Editing a minibinder against the ATP synthase epsilon chain

The target is the ATP synthase epsilon chain from Verrucomicrobiota.

Target sequence: MATLRLEVVTPEQRIYSDDVDMVVIPAAEGEMGVLAGHVPTVAGLLPGALRITKAGHTSELLVGNGFVEVTHTAVSVLTDMAMEEAAIDEQAAEEAVRRAEAALKERSTDIDIREDEEALLRRSLAQLQFKRRRRGQSPAASTALGGGEHTGAGGV

Starting binder sequence: MDFEEMIESMSREQKEKLFGSLSTGLEAILESMSKDRYEYFIEIIEESKVLSILLYLMSLLVDEEEREEIIEKIEKKIKKKL

Co-folded model of the target and the binder:
């Protein structure tokens, strides 16, 4: 199977760089599936799961806002956030959400600090939603989670 | 086929949506950039076609006077960040 070069980059560093079989991108106009030989295109990126297929294995990265460039042989994703699922600490993200929500309720802070807390909230919520997407649709109080990643049922 | 041909095949509504989504994406990336990483980020953006595509879309969608106003506002935002 022909491969394409996938590069995922943030302003801080290059997060992913490899030859892959396929990538599914959360683009602004909808999910975009890319194989080698795809027509050149450019699109805005929406926060969501970037799905990577390599050698029959599928993995996912959480990406934020940004854009994607596609050529016949390569895909470049420039984004403000890129994280593997394993790097997301669900409990830390829940705590960050609670802290950001509390800080925003006080309204005693200036505009710059409030904007920082809103950005932290959106980022932390995106991490939680990404981490929980495999548990059926939405987090619930029940124990409906699968065996391999169900430890989060109580903490959602 | 190059990116200009792709863009020229789009309707005006599609071009406006693309311009908006790319602009939003670039703004988000600039807002996430730390001061210490500016040179690294500039190299990445210069290798990317996004800036040339945004300028091309702007030239198609916005007249020269409006374009100058938009560029001036963007430059002020960048100076404020740095």
């Amino acid at each position: 199977m022909a491969t394409l070069r996938l590069e995922v980059v943030t302003p801080e560093q290059r997060i992913y760089s490899d030859d892959v079989d396929m990538v599914v991108i959360p683009a602004a106009e909808g999910e975009m599936g890319v194989l080698a030989g795809h027509v050149p295109t450019v699109a805005g990126l929406l926060p969501g799961a970037l799905r990577i297929t390599k050698a029959g294995h599928t993995s996912e990265l959480l990406v934020g806002n940004g854009f994607v460039e596609v050529t016949h042989t390569a895909v470049s994703v420039l984004t403000d956030m890129a994280m593997e699922e394993a790097a997301i600490d669900e409990q830390a993200a829940e705590e960050a959400v609670r802290r950001a929500e509390a800080a925003l309720k006080e309204r005693s802070t200036d505009i710059d600090i409030r904007e920082d807390e809103e950005a932290l909230l959106r980022r932390s919520l995106a991490q939680l939603q990404f981490k929980r997407r495999r548990r059926g649709q939405s987090p619930a109080a029940s124990t409906a989670l699968g065996g391999g990643e169900h430890t989060g049922a109580g903490g959602v | 086929m190059d990116f200009e041909e792709m863009i020229e095949s789009m309707s005006r509504e599609q071009k406006e949506k693309l311009f908006g989504s790319l602009s939003t994406g670039l703004e988000a990336i600039l807002e996430s950039m730390s001061k210490d990483r500016y040179e690294y980020f500039i190299e990445i953006i210069e290798e990317s076609k996004v800036l040339s595509i945004l300028l091309y879309l702007m030239s198609l969608l916005v007249d020269e006077e409006e374009r100058e106003e938009i560029i001036e506002k963007i430059e002020k935002k960048i100076k404020k960040k740095l």

Every structure and every verdict on binding here comes from computation, not measurement.

1. The binder bearing Lys17Gln, Tyr40Glu and Ile45Glu is predicted to stick to the target less well than the parent sequence, here the starting design. Tyr40, in binder helix 3, lies against target Pro11 and Gln13 and hydrogen-bonds to the backbone of target Arg14, whereas Glu40 makes no lasting contact. The other edited residues only graze the target, so losing the ring is the likeliest cause. The edits are dropped.

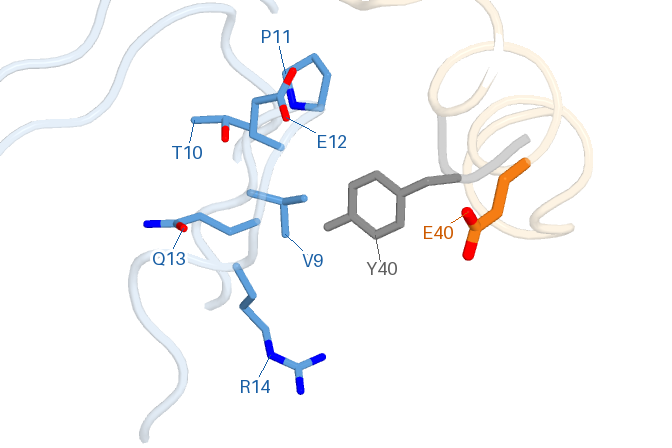
Tyr40Glu beside target residues Val9 to Arg14, with the old side chain gray, the new one orange and the target's residues blue. These views use one predicted model apiece and draw its polar contacts as dashes; the text counts only contacts that most of the models share.

2. Comment on Met33Lys, Tyr40Asp and Ile53Val: together they seem to hurt predicted binding. Binder position 33 stays marginal, and Val53 keeps the contact with target Val42. Asp40 gives up the tyrosine's hold on target Pro11, Gln13 and Arg14, again suggesting that a small acid cannot replace a broad ring there. The parent sequence stands.

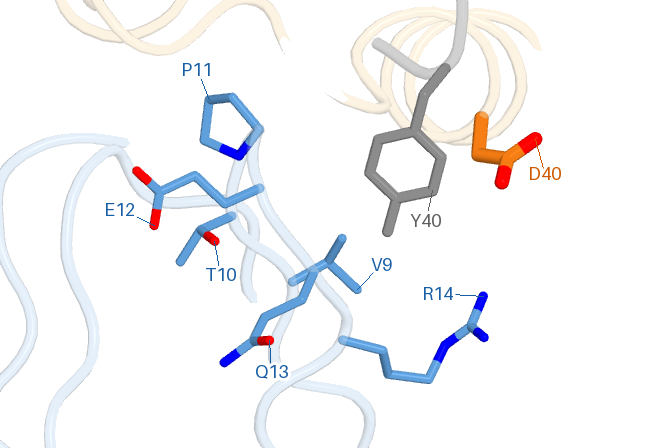
Tyr40Asp with target Pro11, Gln13, Arg14 and their neighbours.

3. Carrying Leu18Glu and Arg37Lys, the binder forms a modelled interaction weaker than that of the parent sequence. Lys37 preserves the arginine's hydrogen bond to the backbone of target Glu12. In binder helix 2, Glu18 trades a nonpolar contact with target Val42 for a place near the like-charged target Glu29, making it the more plausible culprit. Neither edit is kept.

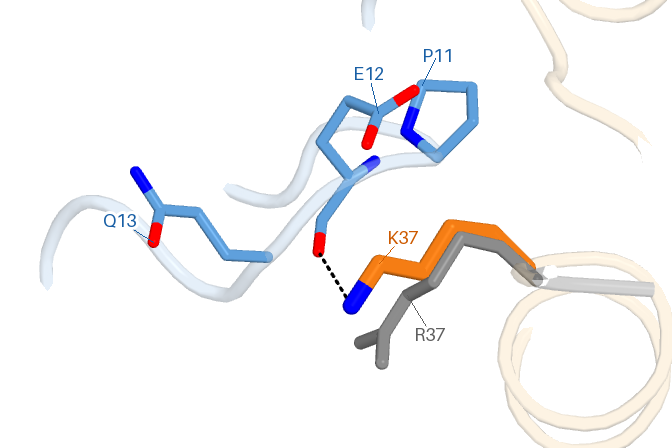
Arg37Lys beside target Pro11, Glu12 and Gln13.

4. When Ser32Pro, Arg37Asp and Tyr40Trp are introduced into the parent sequence, predicted binding declines. Trp40 spreads over target Val9, Pro11, Glu12 and Gln13, but Asp37 loses the hydrogen bond to target Glu12 and sets one acid beside another. Pro32 loosens the contact with target Asp80 and may strain binder helix 2. These costs could mask any benefit of the larger ring, and the set is discarded.

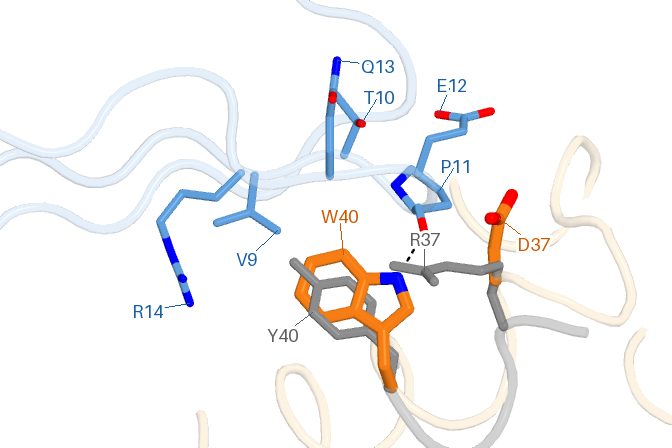
Tyr40Trp and Arg37Asp along target residues Val9 to Arg14.

5. The variant with Met6Phe, Leu22His and Phe41Leu behaves in the prediction as a severely compromised binder and is set aside. In the parent sequence, Met6 rests on target Thr41, Leu22 on target Val42 and Ala43, and Phe41 on target Pro11. A polar histidine may suit its nonpolar patch poorly, but the variant cannot be placed reliably, so no new contacts explain the loss.

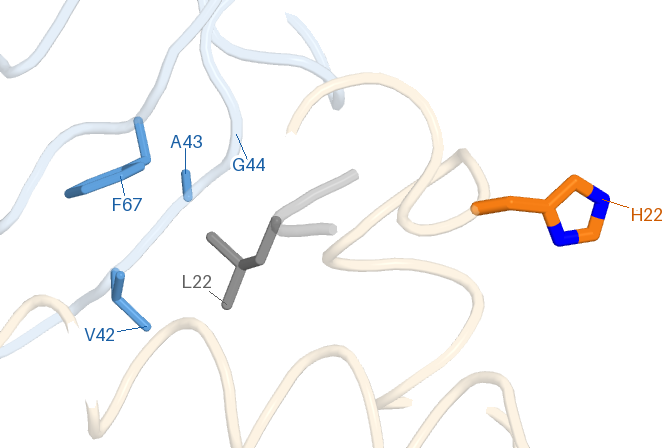
Leu22His, laid onto the parent's pose, near target Val42, Ala43, Gly44 and Phe67.

6. The Ile7Val and Lys49Glu variant is expected to keep roughly the affinity of the parent sequence, which stays in place. Binder position 7 has no stable contact either way. Binder position 49 hydrogen-bonds to target Glu69 through its own backbone, which probably explains why it tolerates a reversal of charge.

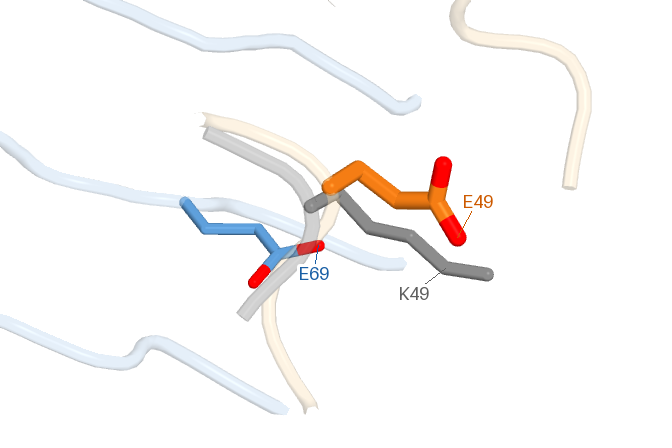
Lys49Glu next to target Glu69.

7. The binder bearing Lys17Asp and Ile29Lys is predicted to stick far worse than the parent sequence, and no trustworthy bound arrangement emerges. Lys17 only brushes target Glu29, but Ile29, in binder helix 2, nestles among target Pro11, Gly66, Phe67, Leu78 and Thr79. Burying a charge in that largely nonpolar site is the probable cause, though the edits are not tested apart. Both are dropped.

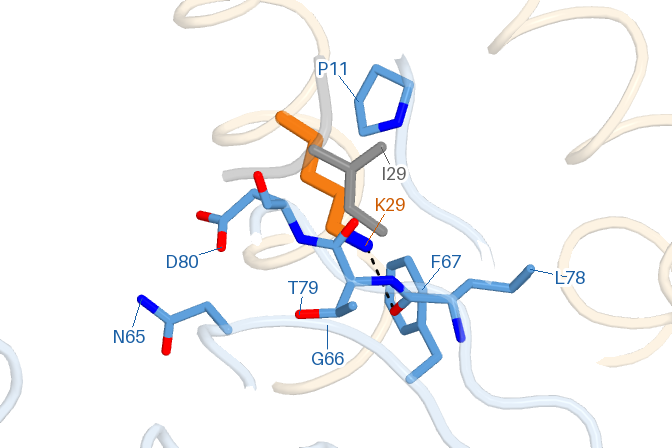
Ile29Lys with target Pro11, Gly66, Phe67, Leu78 and Thr79.

8. Comment on Phe3Gln, Ile44Tyr and Lys49His: the set seems to hurt modelled binding and is not kept. Tyr44 adds a hydrogen bond to target Glu7, and His49 adds one to target Glu69. However, Phe3 in binder helix 1 covers target Pro40 and Thr41, while Gln3 holds only the proline. The new polar bonds apparently fail to repay packing lost here and elsewhere.

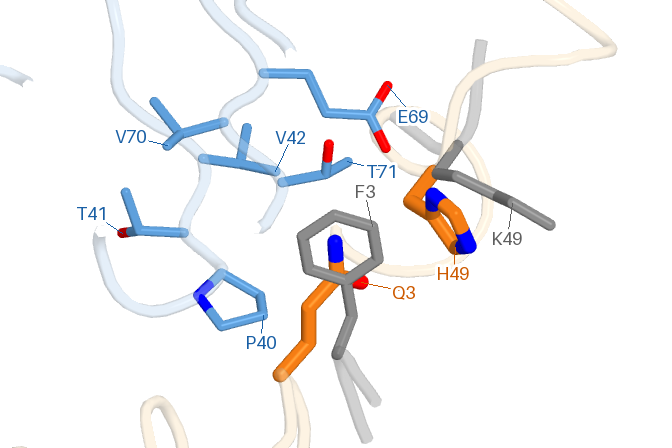
Phe3Gln and Lys49His with target Pro40, Thr41, Val42 and Glu69.

9. Carrying Tyr40Phe and Lys73Arg, the binder forms a predicted interaction stronger than that of the parent sequence. Phe40 gives up the hydroxyl and the hydrogen bond but lies across target Val9, Pro11, Glu12, Gln13 and Arg14. Binder position 73 has no lasting target contact, so the gain probably comes from a better-seated ring. Both edits enter the parent sequence.

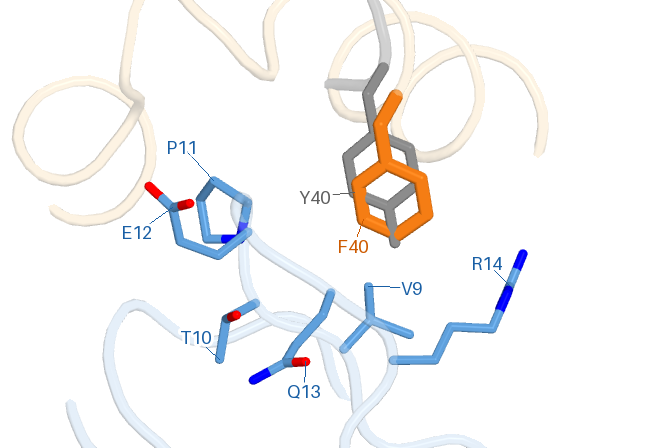
Tyr40Phe against target residues Val9 to Arg14.

10. When Ile44Lys and Val50Leu are introduced, computed binding declines. Ile44, in binder helix 3, touches target Val9 and Leu78; Lys44 loses the latter and brings a positive charge near target Arg14, a likely penalty. Leu50 still meets target Phe67, although binder Ser48 loses its hydrogen bond to target Glu69. The parent sequence is unchanged.

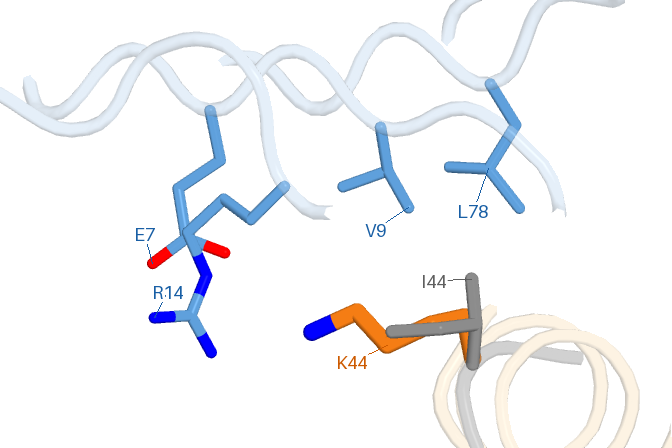
Ile44Lys among target Glu7, Val9, Arg14 and Leu78.

11. The variant with Ser21Gln, Glu31Gly and Ser32Ala, all in binder helix 2, behaves as an improved binder in the prediction. Gln21 settles on target Ala28, which the serine hardly reaches. Gly31 removes an acid from near target Asp116, and Ala32 touches target Pro11 as well as Asp80. Better reach, less repulsion and added packing may each contribute, and all three edits are carried forward.

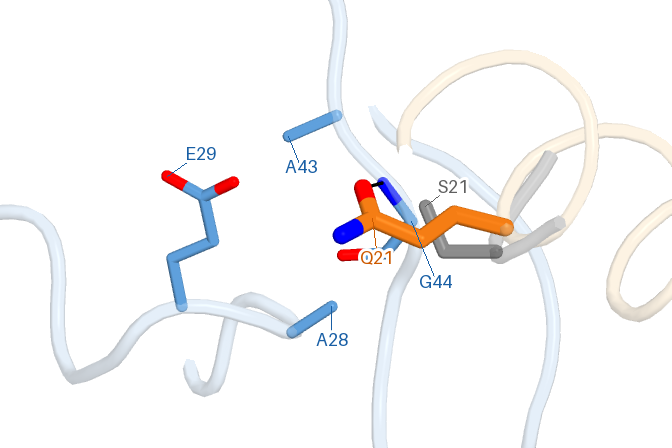
Ser21Gln near target Ala28, Glu29, Ala43 and Gly44.

12. The Ile45Tyr and Lys49Thr variant is expected to lose a great deal of affinity and is discarded. Ile45 merely skims target Leu78, whereas Tyr45 presses on target Phe67, and Thr49 keeps the backbone bond to target Glu69. Binder Leu18 and Ala32 lose target Val42 and Pro11, respectively. The bulky tyrosine may shift the binder, but the contacts do not explain so large a drop.

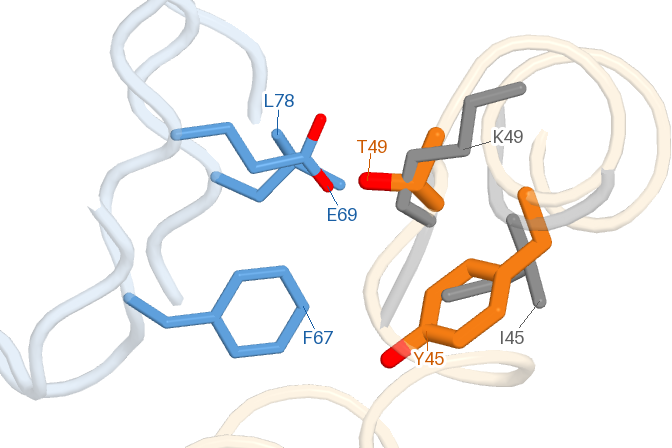
Lys49Thr and Ile45Tyr with target Phe67, Glu69 and Leu78.

13. The binder bearing Ala28Ser and Val50Leu is predicted to stick about as well as the parent sequence, which is retained. Ser28 keeps alanine's contacts with target Asn65 and Asp80, and Leu50 keeps valine's with target Phe67 and Glu69. This tolerance of Leu50 points to Ile44Lys as the harmful edit in trial 10.

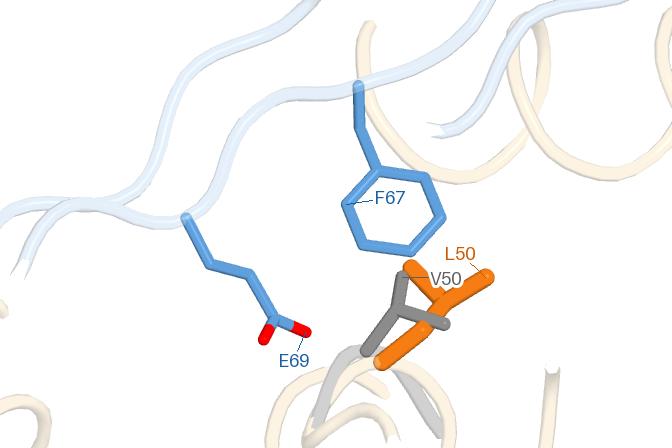
Val50Leu beside target Phe67 and Glu69.

14. Comment on Leu18Asp, Ala28Glu and Val50Ile: the combination seems to hurt predicted binding. Asp18 leaves target Val42 and sits near target Glu29, echoing trial 3. Glu28 gains a salt bridge to target Arg122 but also lies close to target Asp80. Since Ile50 preserves valine's contacts, repulsion between acids is the likelier explanation. None of the edits is kept.

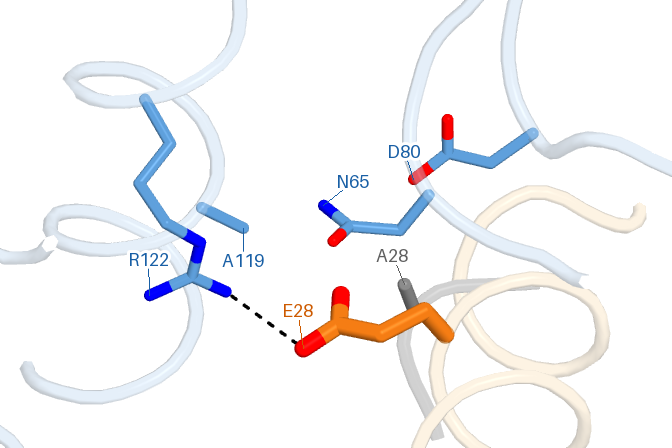
Ala28Glu with target Asn65, Asp80, Ala119 and Arg122.

15. Carrying Gln21Phe, Phe41Tyr and Ile53Leu, the binder forms a modelled interaction far weaker than that of the parent sequence, which stands. Phe21 still meets target Ala28, Leu53 still meets target Val42, and Tyr41 extends from target Pro11 to Val9 and Thr10. Yet binder Ile29 and Ala32 lose target Pro11, and binder Leu18 loses target Val42. Crowding around the proline is possible, though no single edit can be blamed.

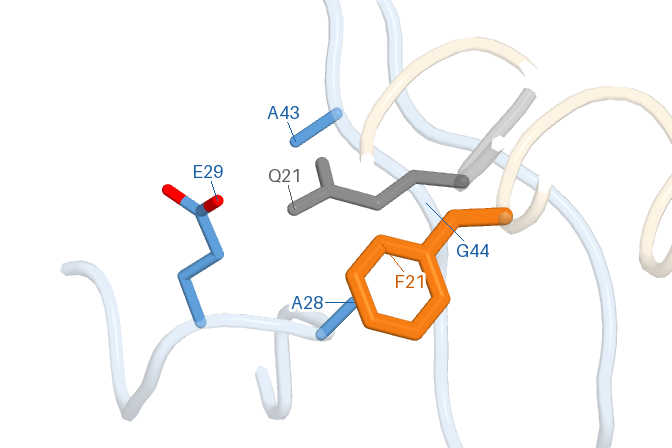
Gln21Phe near target Ala28, Glu29, Ala43 and Gly44.

16. When Ile29Leu, Ala32Val and Val50Ile are introduced, predicted binding improves, and the variant becomes the parent sequence. Leu29 retains target Pro11, Phe67, Leu78 and Thr79 but not Gly66. Val32 stays on target Pro11 and Asp80, while Ile50 stays on target Phe67 and loses the backbone bond to target Glu69. No new contact explains the gain; the reshaped nonpolar side chains may simply fit more snugly.

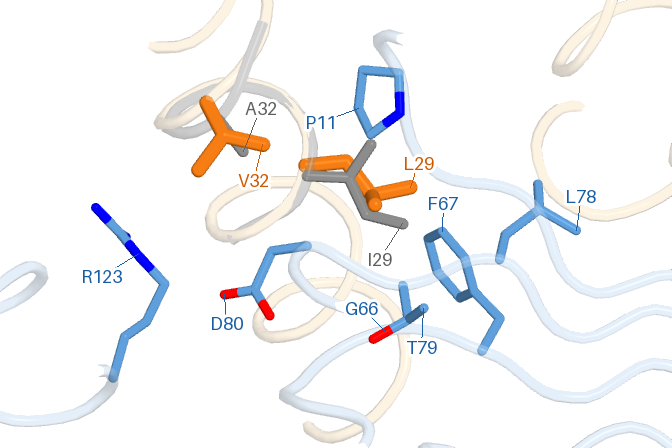
Ile29Leu and Ala32Val with target Pro11, Phe67, Leu78, Thr79 and Asp80.

17. The variant with Ala28Ser, Leu29Val and Ile44Gln behaves in the prediction as roughly equivalent to the parent sequence and is not adopted. Ser28 loosens on target Asn65 and Asp80, and the shorter Val29 loses target Phe67. Gln44 gives up target Leu78 but hydrogen-bonds to target Arg14, where lysine meets a like charge. That bond and added packing by binder Leu18, Leu22 and Met33 may offset the losses.

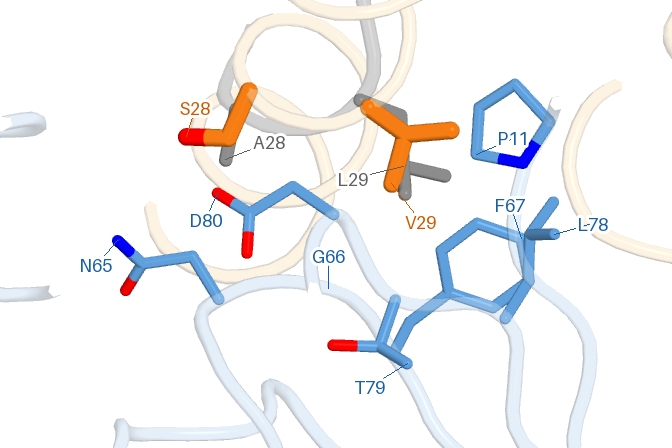
Leu29Val and Ala28Ser with target Pro11, Asn65, Phe67, Leu78 and Asp80.

The best design overall comes from trial 16 and is predicted to bind far better than the start. It carries Ser21Gln, Ile29Leu, Glu31Gly, Ser32Val, Tyr40Phe, Val50Ile and Lys73Arg.

Final binder sequence: MDFEEMIESMSREQKEKLFGQLSTGLEALLGVMSKDRYEFFIEIIEESKILSILLYLMSLLVDEEEREEIIERIEKKIKKKL

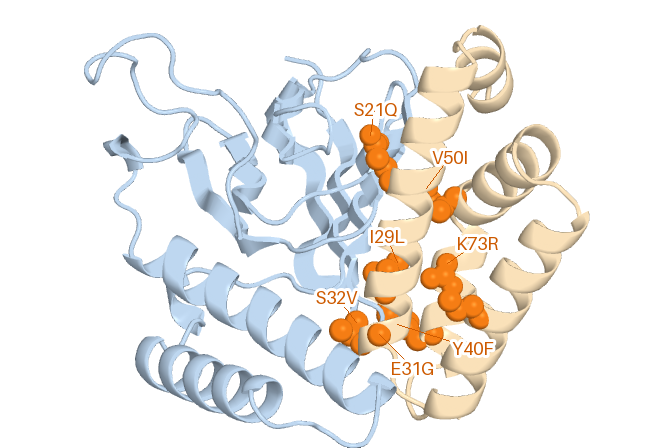
The whole final complex, with the target pale blue, the binder pale orange and the side chains that differ from the start as orange spheres.

The predictions favor a binder that covers target Val9, Pro11, Phe67 and Leu78 with well-fitted nonpolar side chains. On the binder, that means an aliphatic residue at 29 and 50, alanine or valine at 32, phenylalanine at 40, and isoleucine at 44, where glutamine also appears tolerable. Binder Phe3, Met6, Leu22 and Ile53 cover a second patch at target Pro40 to Val42. Polar contacts complete the interface: binder Gln21 bonds to target Glu29 and Gly44, binder Ser34 and Arg37 to target Glu12, and the backbone of binder residue 49 to target Glu69.

Because the edits come in groups, the warnings for single positions are inferences. The predictions disfavor acids at binder positions 18, 28 and 37, which face target acids, and at 40, where they forfeit the ring's packing. They also disfavor lysine at binder positions 29 and 44, and new or enlarged rings at 6, 21, 22, 41 and 45 all appear in variants with large predicted losses. An extra hydrogen bond or salt bridge does not seem to make up for lost packing or a nearby like charge.